# Nanobody design against the exodeoxyribonuclease 7 small subunit

The starting design was a nanobody (VHH) whose three binding loops, the CDRs, lay along a helical face of the bacterial exodeoxyribonuclease 7 small subunit. Nothing was measured experimentally: all structures and binding effects are computational predictions.

Target sequence: MPAKKLTFEKAVSRLEEIAEKLESGELPLEESLKIFKEGIELSRWCSQVLNQTESDIKKLVKLEGKKFKLEALDLEAEDEA

Starting nanobody: QVQLVESGGGLVQAGGSLRLSCAVSGRTLSVILVGWFRQAPGKEREFVATIGWISGAALYADSVKGRFTISRDTAKNMVFLQMNSLKIEDTALYYCAVDTNPGGGPGIKESDYNYWGQGTQVTVSS

Modelled complex:
């Protein structure tokens, strides 16, 4: 089976879970350090995903003219039926 | 101190596939990110992919998205780069790198990594 890909929503949910576990104070030191490290990884991942989303939005604005042309072609095709 | 050994490089035709491996040893408890970089002749070393050691969260360079997949096996201390739909432009010396700095960046820059392997050559022919 293919591995499920991490989504932004899943990463945030896991970060919330990590925060709750660390706040509880119930974990052994070694386990606390491990999930803290996981939190560092996920936080950096989330920040980069947001940065990339901004870049993708800029690309989408650039493609706006092409998208409009495609929609016009779709309308033209429907009229010809 | 972390040591890295890449393997799996070779000659492959365009459109083909190749799987790179990186064995991570030494103080592996300090590992945060493991990344792949590549350097073509006469060019700067460039980011390919990175993965969080615990989380498995991955990031890719735009040029390889959808074609390359990074993965890791923490039980075996291995990181892999599955390369599909290879192009002539993918020809390069491929390096595995490790980040052990908790205050570091997202792992998309060469400067985010403090340990490096010797590299494994990938050559894509027409």
């Amino acid at each position: 089976m293919p591995a499920k890909k991490l989504t932004f929503e899943k990463a945030v949910s896991r970060l919330e879970e990590i925060a709750e576990k660390l706040e509880s104070g119930e974990l052994p030191l070694e386990e606390s350090l491990k999930i803290f490290k996981e939190g560092i990884e996920l936080s950096r991942w989330c920040s980069q995903v947001l940065n990339q989303t901004e870049s993708d939005i800029k690309k989408l604005v650039k493609l706006e003219g092409k998208k409009f042309k495609l929609e016009a072609l779709d309308l033209e095709a429907e009229d010809e039926a | 101190q972390v040591q890295l050994v890449e393997s799996g490089g070779g000659l492959v035709q365009a459109g083909g596939s190749l799987r790179l491996s990186c064995a991570v040893s030494g103080r592996t408890l300090s590992v945060i990110l493991v990344g792949w970089f590549r350097q073509a002749p006469g060019k700067e070393r460039e980011f390919v992919a990175t993965i969080g050691w615990i989380s498995g969260a991955a990031l890719y360079a735009d040029s390889v998205k959808g074609r390359f997949t990074i993965s890791r096996d923490t039980a075996k201390n291995m990181v892999f780069l599955q390369m599909n739909s290879l192009k002539i432009e993918d020809t390069a010396l491929y390096y595995c790198a490790v980040d052990t700095n908790p205050g570091g960046g997202p792992g998309i820059k060469e400067s985010d990594y403090n340990y490096w392997g010797q590299g494994t050559q990938v050559t894509v022919s027409s």

Numbering is sequential along each chain and follows no antibody scheme. CDR1 hydrogen-bonded to target Lys37, CDR2 gathered around target Glu41 and Trp45, and CDR3 met target Arg44 and Gln48. Many of these bonds involved the backbone. Each round made substitutions in the template, the best nanobody so far, and was judged against it.

## Round 1: Gly52Met + Ser55Lys + Gly103Ala

In CDR2, Gly52 grazed target Glu41, while Ser55 hydrogen-bonded to it and touched target Leu42. CDR3's Gly103 brushed target Arg44.

The combination was expected to hurt binding and was dropped. The nanobody docked differently, with Met52 against target Phe36, Gly39 and Ile40, and Lys55 beside target Val12 and Leu15, forming a salt bridge to Glu16. Ala103 stayed marginal. The new contacts apparently did not repay the loss of the original arrangement.

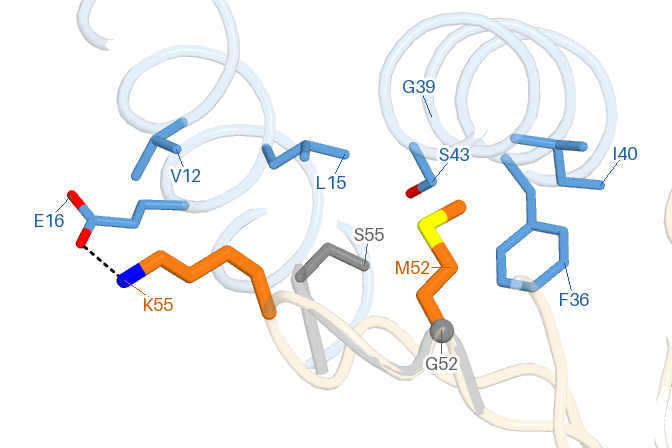
Ser55Lys and Gly52Met near target Glu16, Phe36 and Ile40, with the old binder laid onto the new pose (old side chains gray, new orange, target residues blue). Each close-up shows one of several predicted models, with close polar atoms joined by dashes; only those that persist from model to model count as bonds in the text.

## Round 2: Ile54Tyr

CDR2's Ile54 rested against target Lys34, Lys37, Glu38 and Glu41, with a backbone hydrogen bond to Glu41.

Tyrosine was expected to make little difference, so the template stayed. It kept the same partners and the same bond, suggesting that this charged patch had room for a ring but gained nothing from size alone.

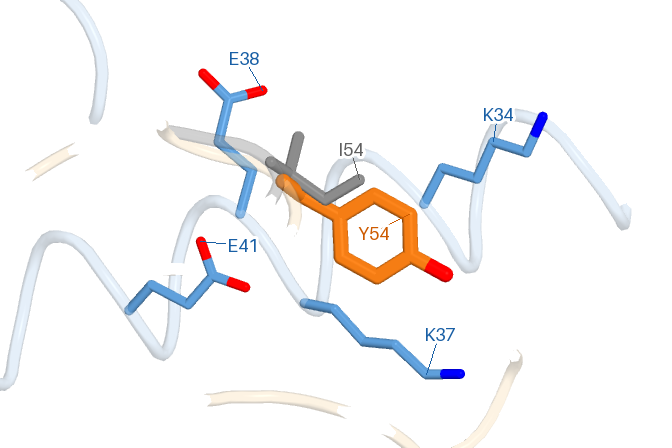
Ile54Tyr beside target Lys34, Lys37, Glu38 and Glu41.

## Round 3: Val31Trp + Leu33Trp + Pro102Ile

In CDR1, Val31 made a backbone hydrogen bond to target Lys37, and Leu33 skimmed target Glu41 and Arg44. CDR3's Pro102 had a backbone bond to Arg44.

The expected effect was about neutral, and the set was not kept. Trp31 lay against target Lys37, Ile40 and Glu41, Trp33 against Glu41 and Trp45, and binder Pro106 reached Arg44 and Trp45. However, the backbone bonds from binder positions 29, 31 and 102 disappeared, along with some CDR2 packing. Gains and losses probably cancelled.

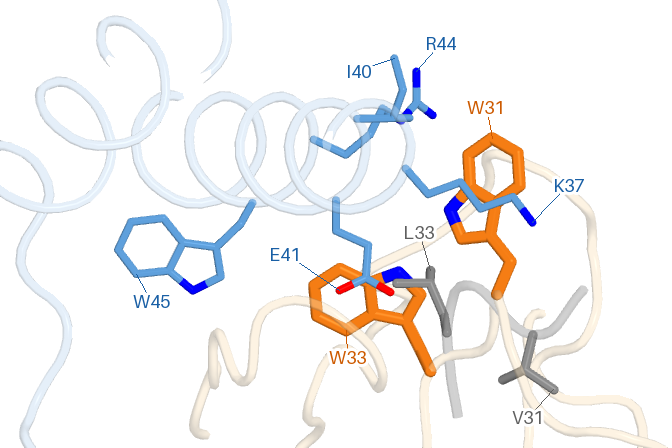
Val31Trp and Leu33Trp with target Lys37, Ile40, Glu41 and Trp45.

## Round 4: Trp53Leu + Ser55Thr + Ala57Ile + Ala58Thr

All lay in CDR2. Trp53 and Ser55 hydrogen-bonded to target Glu41, while Ala57 touched target Trp45 and Ala58 made a backbone bond to it.

Together they were expected to hurt badly and were discarded. No reliable binding arrangement emerged. Branched side chains may have crowded a loop lying close to the helix, though no single substitution could be blamed.

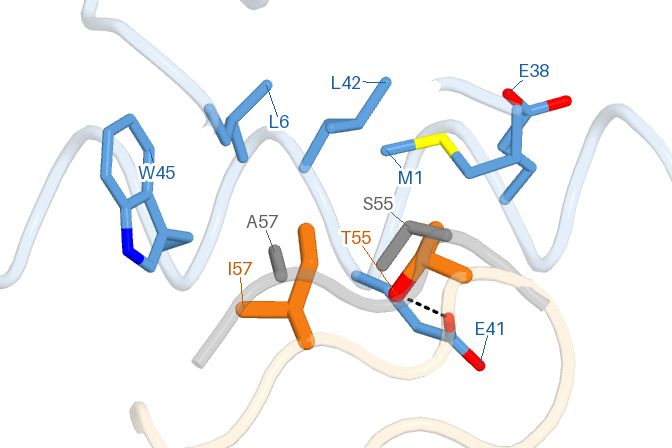
Ser55Thr and Ala57Ile near target Glu41, Leu42 and Trp45.

## Round 5: Leu33Arg + Trp53Lys + Ala57Trp

Binder Leu33 sat at the edge of target Glu41 and Arg44, Trp53 had a backbone bond to Glu41, and Ala57 lay against target Trp45.

This set was expected to hurt severely and was rejected. The nanobody could not be placed with confidence. Added positive charge near target Arg44 and a bulky ring replacing alanine were both plausible causes.

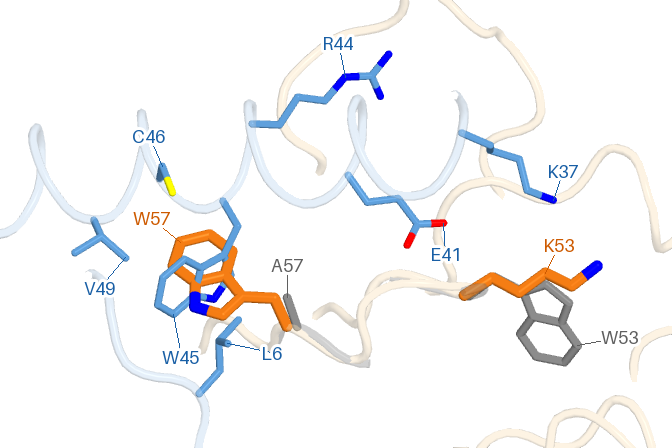
Ala57Trp and Trp53Lys near target Glu41 and Trp45, with the variant laid onto the earlier design's pose.

## Round 6: Leu29Tyr + Gly104Gln + Ile108Tyr

CDR1's Leu29 made a backbone bond to target Lys37. In CDR3, Gly104 made one to target Arg44, and Ile108 touched target Gln48.

The template was retained, as these were expected to hurt considerably. The docking became uncertain. Glycine allows backbone angles that other residues resist, so glutamine may have distorted CDR3, but the tyrosines could also have contributed.

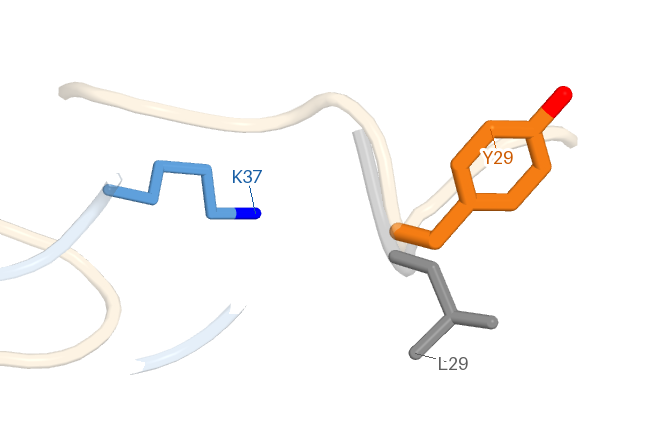
Leu29Tyr beside target Lys37.

## Round 7: Ile32Arg + Leu33Glu + Leu59Val + Gly104Ser

CDR1's Ile32 and Leu33 lightly touched target Glu41 and Arg44, with Ile32 also near Lys37. CDR2's Leu59 lay against target Trp45 and Gln48, and CDR3's Gly104 bonded to Arg44 through its backbone.

The group was expected to hurt greatly and was abandoned. With no dependable model of the complex, the effects of new charges, a shorter side chain and a lost glycine could not be separated.

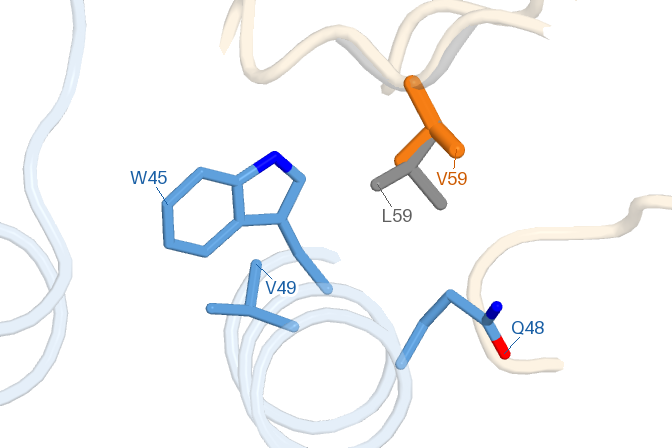
Leu59Val near target Trp45 and Gln48, with the variant laid onto the earlier design's pose.

## Round 8: Ile32Arg

This time only binder Ile32 changed, on the fringe of target Lys37, Glu41 and Arg44.

Even alone, arginine was expected to hurt badly, and it was not adopted. Again no convincing placement appeared. Repulsion from target Lys37 and Arg44 probably outweighed any attraction to Glu41, and this substitution could have been enough to explain round 7.

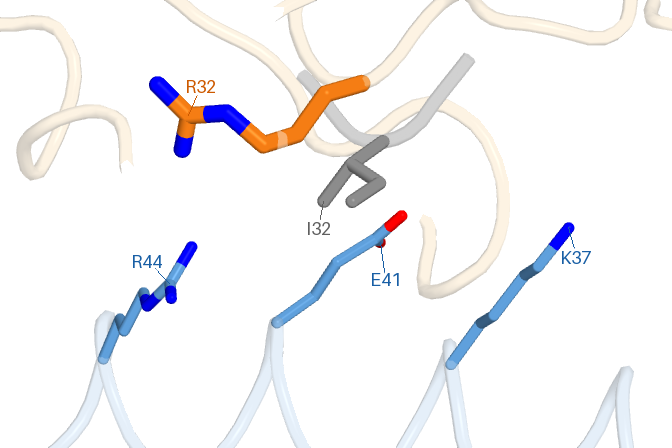
Ile32Arg among target Lys37, Glu41 and Arg44.

## Round 9: Ile32Tyr + Asp99Glu + Pro106Phe

Binder Ile32 had only glancing contacts. In CDR3, Asp99 formed a salt bridge with target Arg44, and Pro106 touched target Gln48.

The combination was expected to help and became the template. Tyr32 settled against target Lys37 and Ile40, Glu99 preserved the salt bridge, and Phe106 spread over target Ser47, Gln48 and Asn51. Binder Asn101 lost its backbone bond to Arg44. Uncharged rings can cover both hydrophobic residues and the carbon stems of polar ones, which may explain the gain, although no substitution was tested alone.

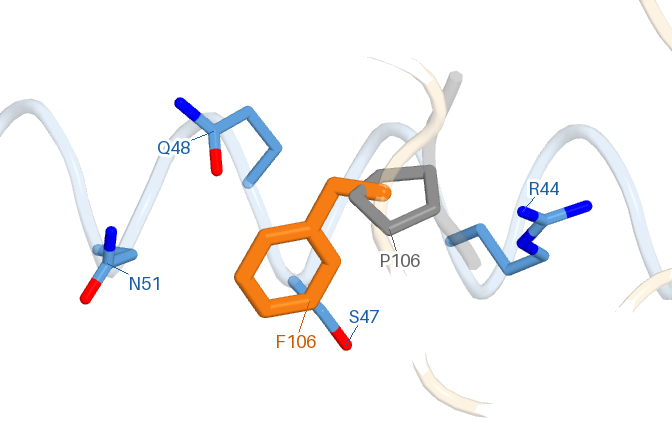
Pro106Phe with target Arg44, Ser47, Gln48 and Asn51.

## Round 10: Ser55Asp

Binder Ser55 hydrogen-bonded to target Glu41 through both backbone and side chain, and touched target Leu42.

Aspartate was expected to hurt severely, so serine remained. The model no longer gave a trustworthy complex. Serine's hydroxyl can donate a hydrogen bond to glutamate, whereas aspartate normally cannot and would likely be repelled by target Glu41 and nearby Glu38.

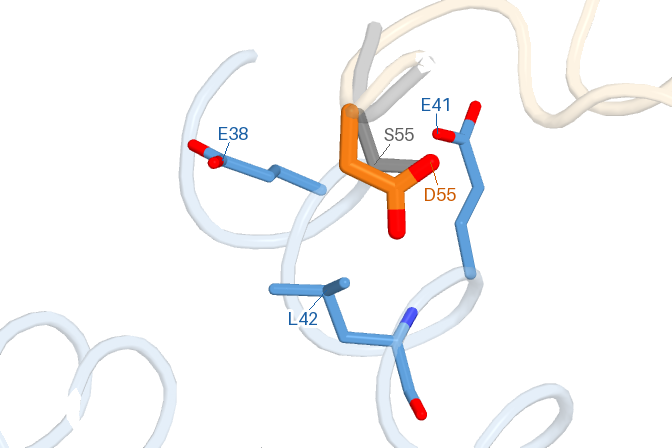
Ser55Asp near target Glu38, Glu41 and Leu42, with the variant laid onto the earlier design's pose.

## Round 11: Ala58Ile

CDR2's Ala58 held target Trp45 through a backbone hydrogen bond.

Isoleucine was expected neither to help nor to hurt appreciably, and was not kept. The bond survived, probably because it needed no particular side chain. Binder Pro102 and Gly103 gained contact with target Arg44, and Phe106 traded target Ser47 and Asn51 for Glu41, while binder Leu59 left Trp45.

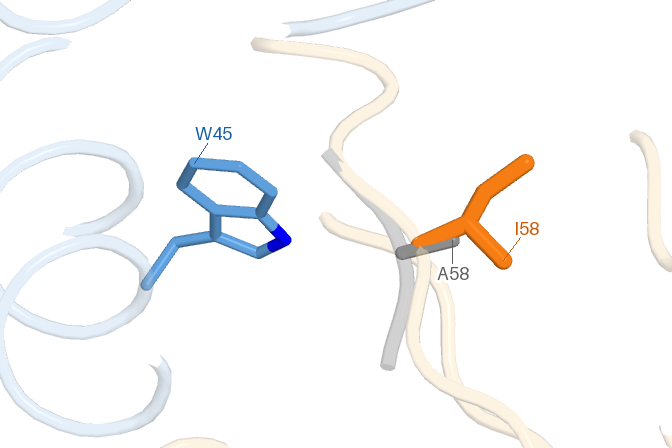
Ala58Ile beside target Trp45.

## Round 12: Gly107Lys

CDR3's Gly107 only brushed target Arg44.

Lysine was expected to hurt greatly and was rejected. It remained peripheral, and binder Phe106 gained target Arg44 while losing Asn51. These small shifts did not explain so large an effect. Lost loop flexibility, perhaps worsened by positive charge near Arg44, was a possible cause.

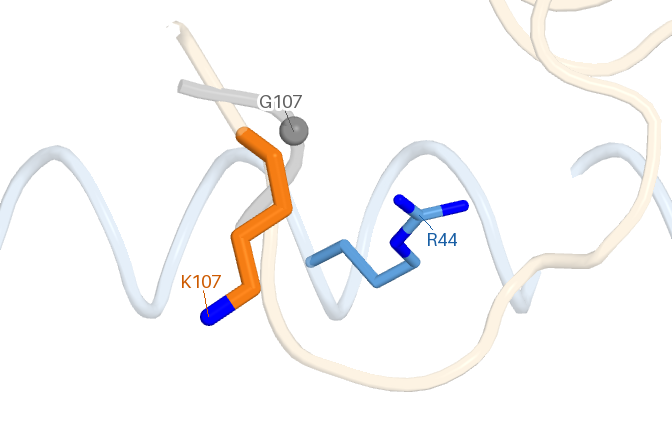
Gly107Lys beside target Arg44.

## Round 13: Ile54His

In this template, binder Ile54 touched target Lys34, Glu38 and Glu41, with its backbone bonded to Glu41.

Histidine was expected to help and was carried forward. It kept both glutamates and the bond, and touched target Lys37 in place of Lys34. Binder Val31 lost its bond to Lys37, and Phe106 left target Asn51. A compact polar ring may suit this charged patch better than isoleucine or the larger tyrosine, though the contacts alone did not show why.

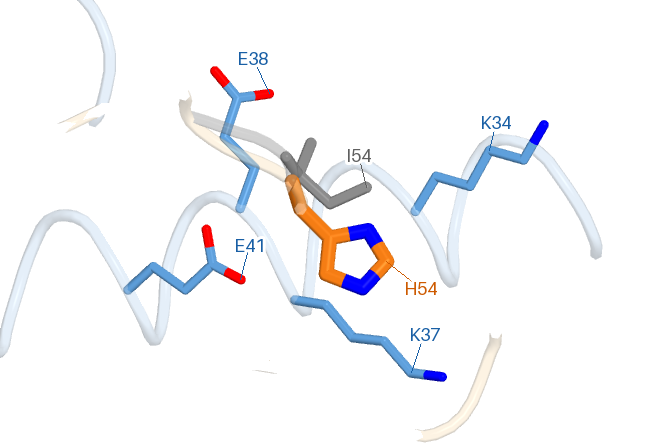
Ile54His among target Lys34, Lys37, Glu38 and Glu41.

## Round 14: Leu29Ile + Thr100Val + Asp112Ser + Asn114Gln

Binder Leu29 made a backbone bond to target Lys37. CDR3's Thr100, Asp112 and Asn114 had no lasting contact with the target.

This set was expected to help, and it became the template. Ile29 kept the bond, and the other new residues stayed off the interface. Binder Gly103 gained a backbone bond to target Arg44, and Phe106 moved from target Ser47 toward Glu41 and Trp45, while binder Leu59 lost Trp45. The benefit may have come indirectly, through the shape of CDR3.

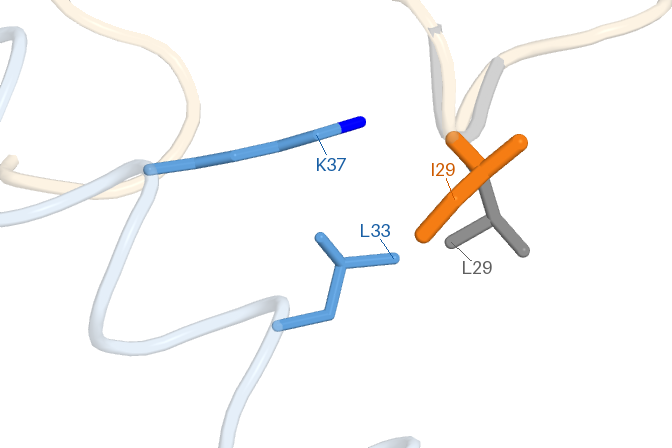
Leu29Ile near target Leu33 and Lys37.

## Round 15: Ile29Val + Leu33Asp + Gly56Thr + Glu99Lys

Binder Ile29 bonded to target Lys37, and Gly56 grazed target Glu41. Binder Leu33 now lay against target Arg44, the salt-bridge partner of Glu99.

Expected to hurt badly, the combination was dropped. Its position on the target was unresolved. Lys99 would turn the salt bridge into a repulsion, and Asp33 would put an acid near target Glu41, but neither effect was isolated.

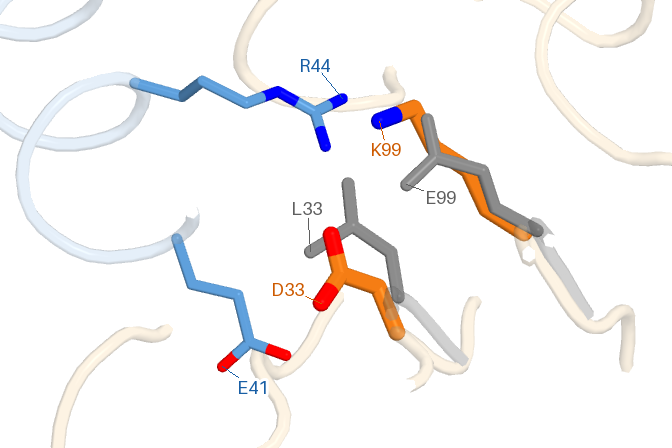
Leu33Asp and Glu99Lys near target Glu41 and Arg44, with the variant laid onto the earlier design's pose.

## Round 16: Gly52Lys + Ser55Asp + Gly105Glu + Gly107Leu

Binder Gly52 skimmed target Glu41, to which Ser55 hydrogen-bonded. Gly105 had a backbone bond to target Arg44, and Gly107 lay just within its reach.

These were expected to hurt heavily, leaving the template unchanged. No credible docking was found. Ser55Asp had done the same alone in round 10, and replacing the glycines may have added strain.

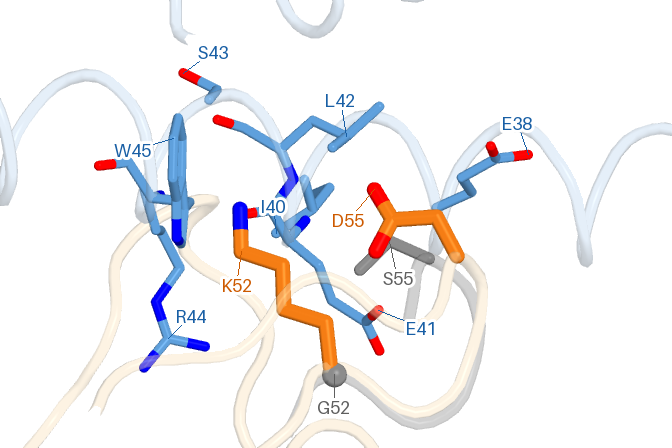
Ser55Asp and Gly52Lys near target Glu38, Glu41 and Arg44, with the variant laid onto the earlier design's pose.

## Round 17: Gly107Ala

Binder Gly107, at the margin of target Arg44, received just a methyl group.

Alanine was expected to hurt, so glycine stayed. Ala107 grazed target Arg44 and Gln48, and binder Tyr32, Leu59 and Pro102 gained packing. However, Gly103 lost its bond to Arg44, and Phe106 lost target Glu41 and Arg44. Since both alanine and lysine were unfavorable, CDR3 probably relied on glycine's backbone freedom here.

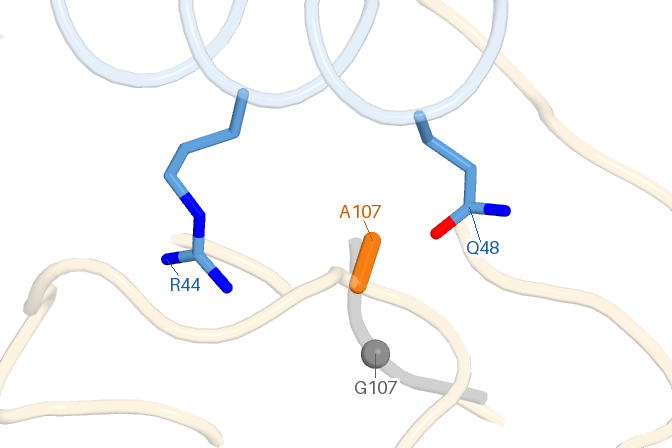
Gly107Ala beside target Arg44 and Gln48.

## Round 18: Ile29Leu + His54Ile + Gly105Pro + Phe106Gly

Binder Ile29, His54 and Gly105 made backbone bonds to target Lys37, Glu41 and Arg44, respectively. Phe106 covered target Glu41, Arg44, Trp45 and Gln48.

The set was expected to hurt greatly and was not kept. Those bonds persisted, but Gly106 hardly reached the target, and binder Gly103 lost its bond to Arg44. Small gains at binder Val31, Leu59 and Pro102 did not compensate. Removing the phenyl ring and undoing the favorable His54 probably both contributed.

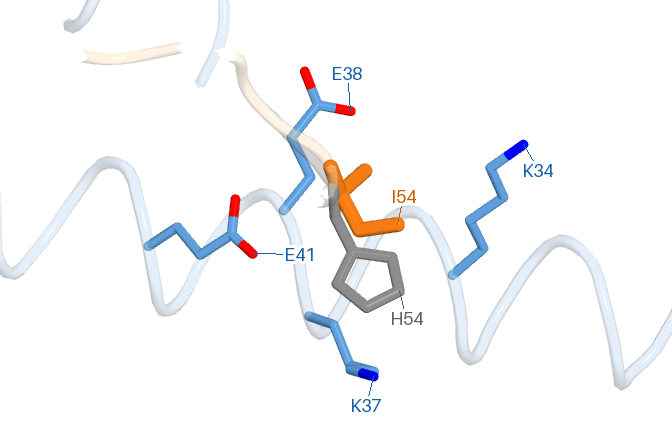
His54Ile among target Lys34, Lys37, Glu38 and Glu41.

## The final design and what the target favors

The best design came from round 14 and carried Leu29Ile + Ile32Tyr + Ile54His + Asp99Glu + Thr100Val + Pro106Phe + Asp112Ser + Asn114Gln. Together these were expected to help greatly relative to the start, and the interface was predicted with confidence.

Final nanobody: QVQLVESGGGLVQAGGSLRLSCAVSGRTISVYLVGWFRQAPGKEREFVATIGWHSGAALYADSVKGRFTISRDTAKNMVFLQMNSLKIEDTALYYCAVEVNPGGGFGIKESSYQYWGQGTQVTVSS

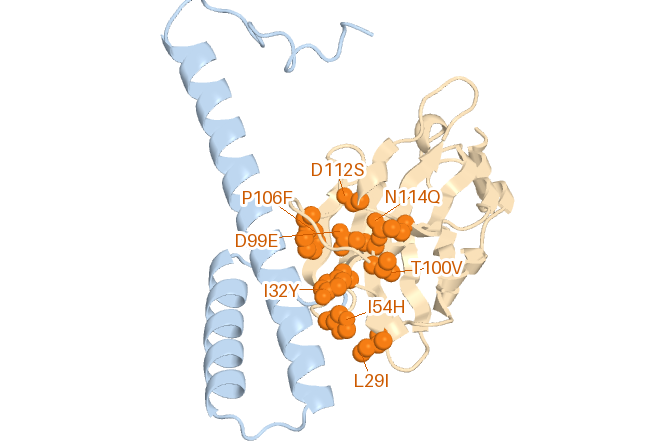
The whole final complex, with the target pale blue, the binder pale orange and side chains that differ from the start as orange spheres.

The predictions favored a binder built around target Lys37, Glu41, Arg44, Trp45 and Gln48. Target Glu41 suited a small hydrogen-bond donor, serine, at binder position 55, supported by backbone bonds from Trp53 and His54. Histidine was preferred at 54. Target Arg44 was held by an acid at binder position 99 and by the backbones of Gly103 and Gly105.

Around these polar anchors, the favored designs placed uncharged rings: binder Tyr32 against target Lys37 and Ile40, and Phe106 across the helix from target Glu41 to Gln48. Binder Ala57 and Ala58 sat beside target Trp45, with position 58 also tolerating isoleucine.

The clearest things to avoid in the predictions were arginine at binder position 32, aspartate at 55 and replacement of Gly107. Charges at 33, lysine at 99 and substitutions at Trp53 or Gly104 appeared only in unfavorable combinations, so they remain suspect rather than individually ruled out.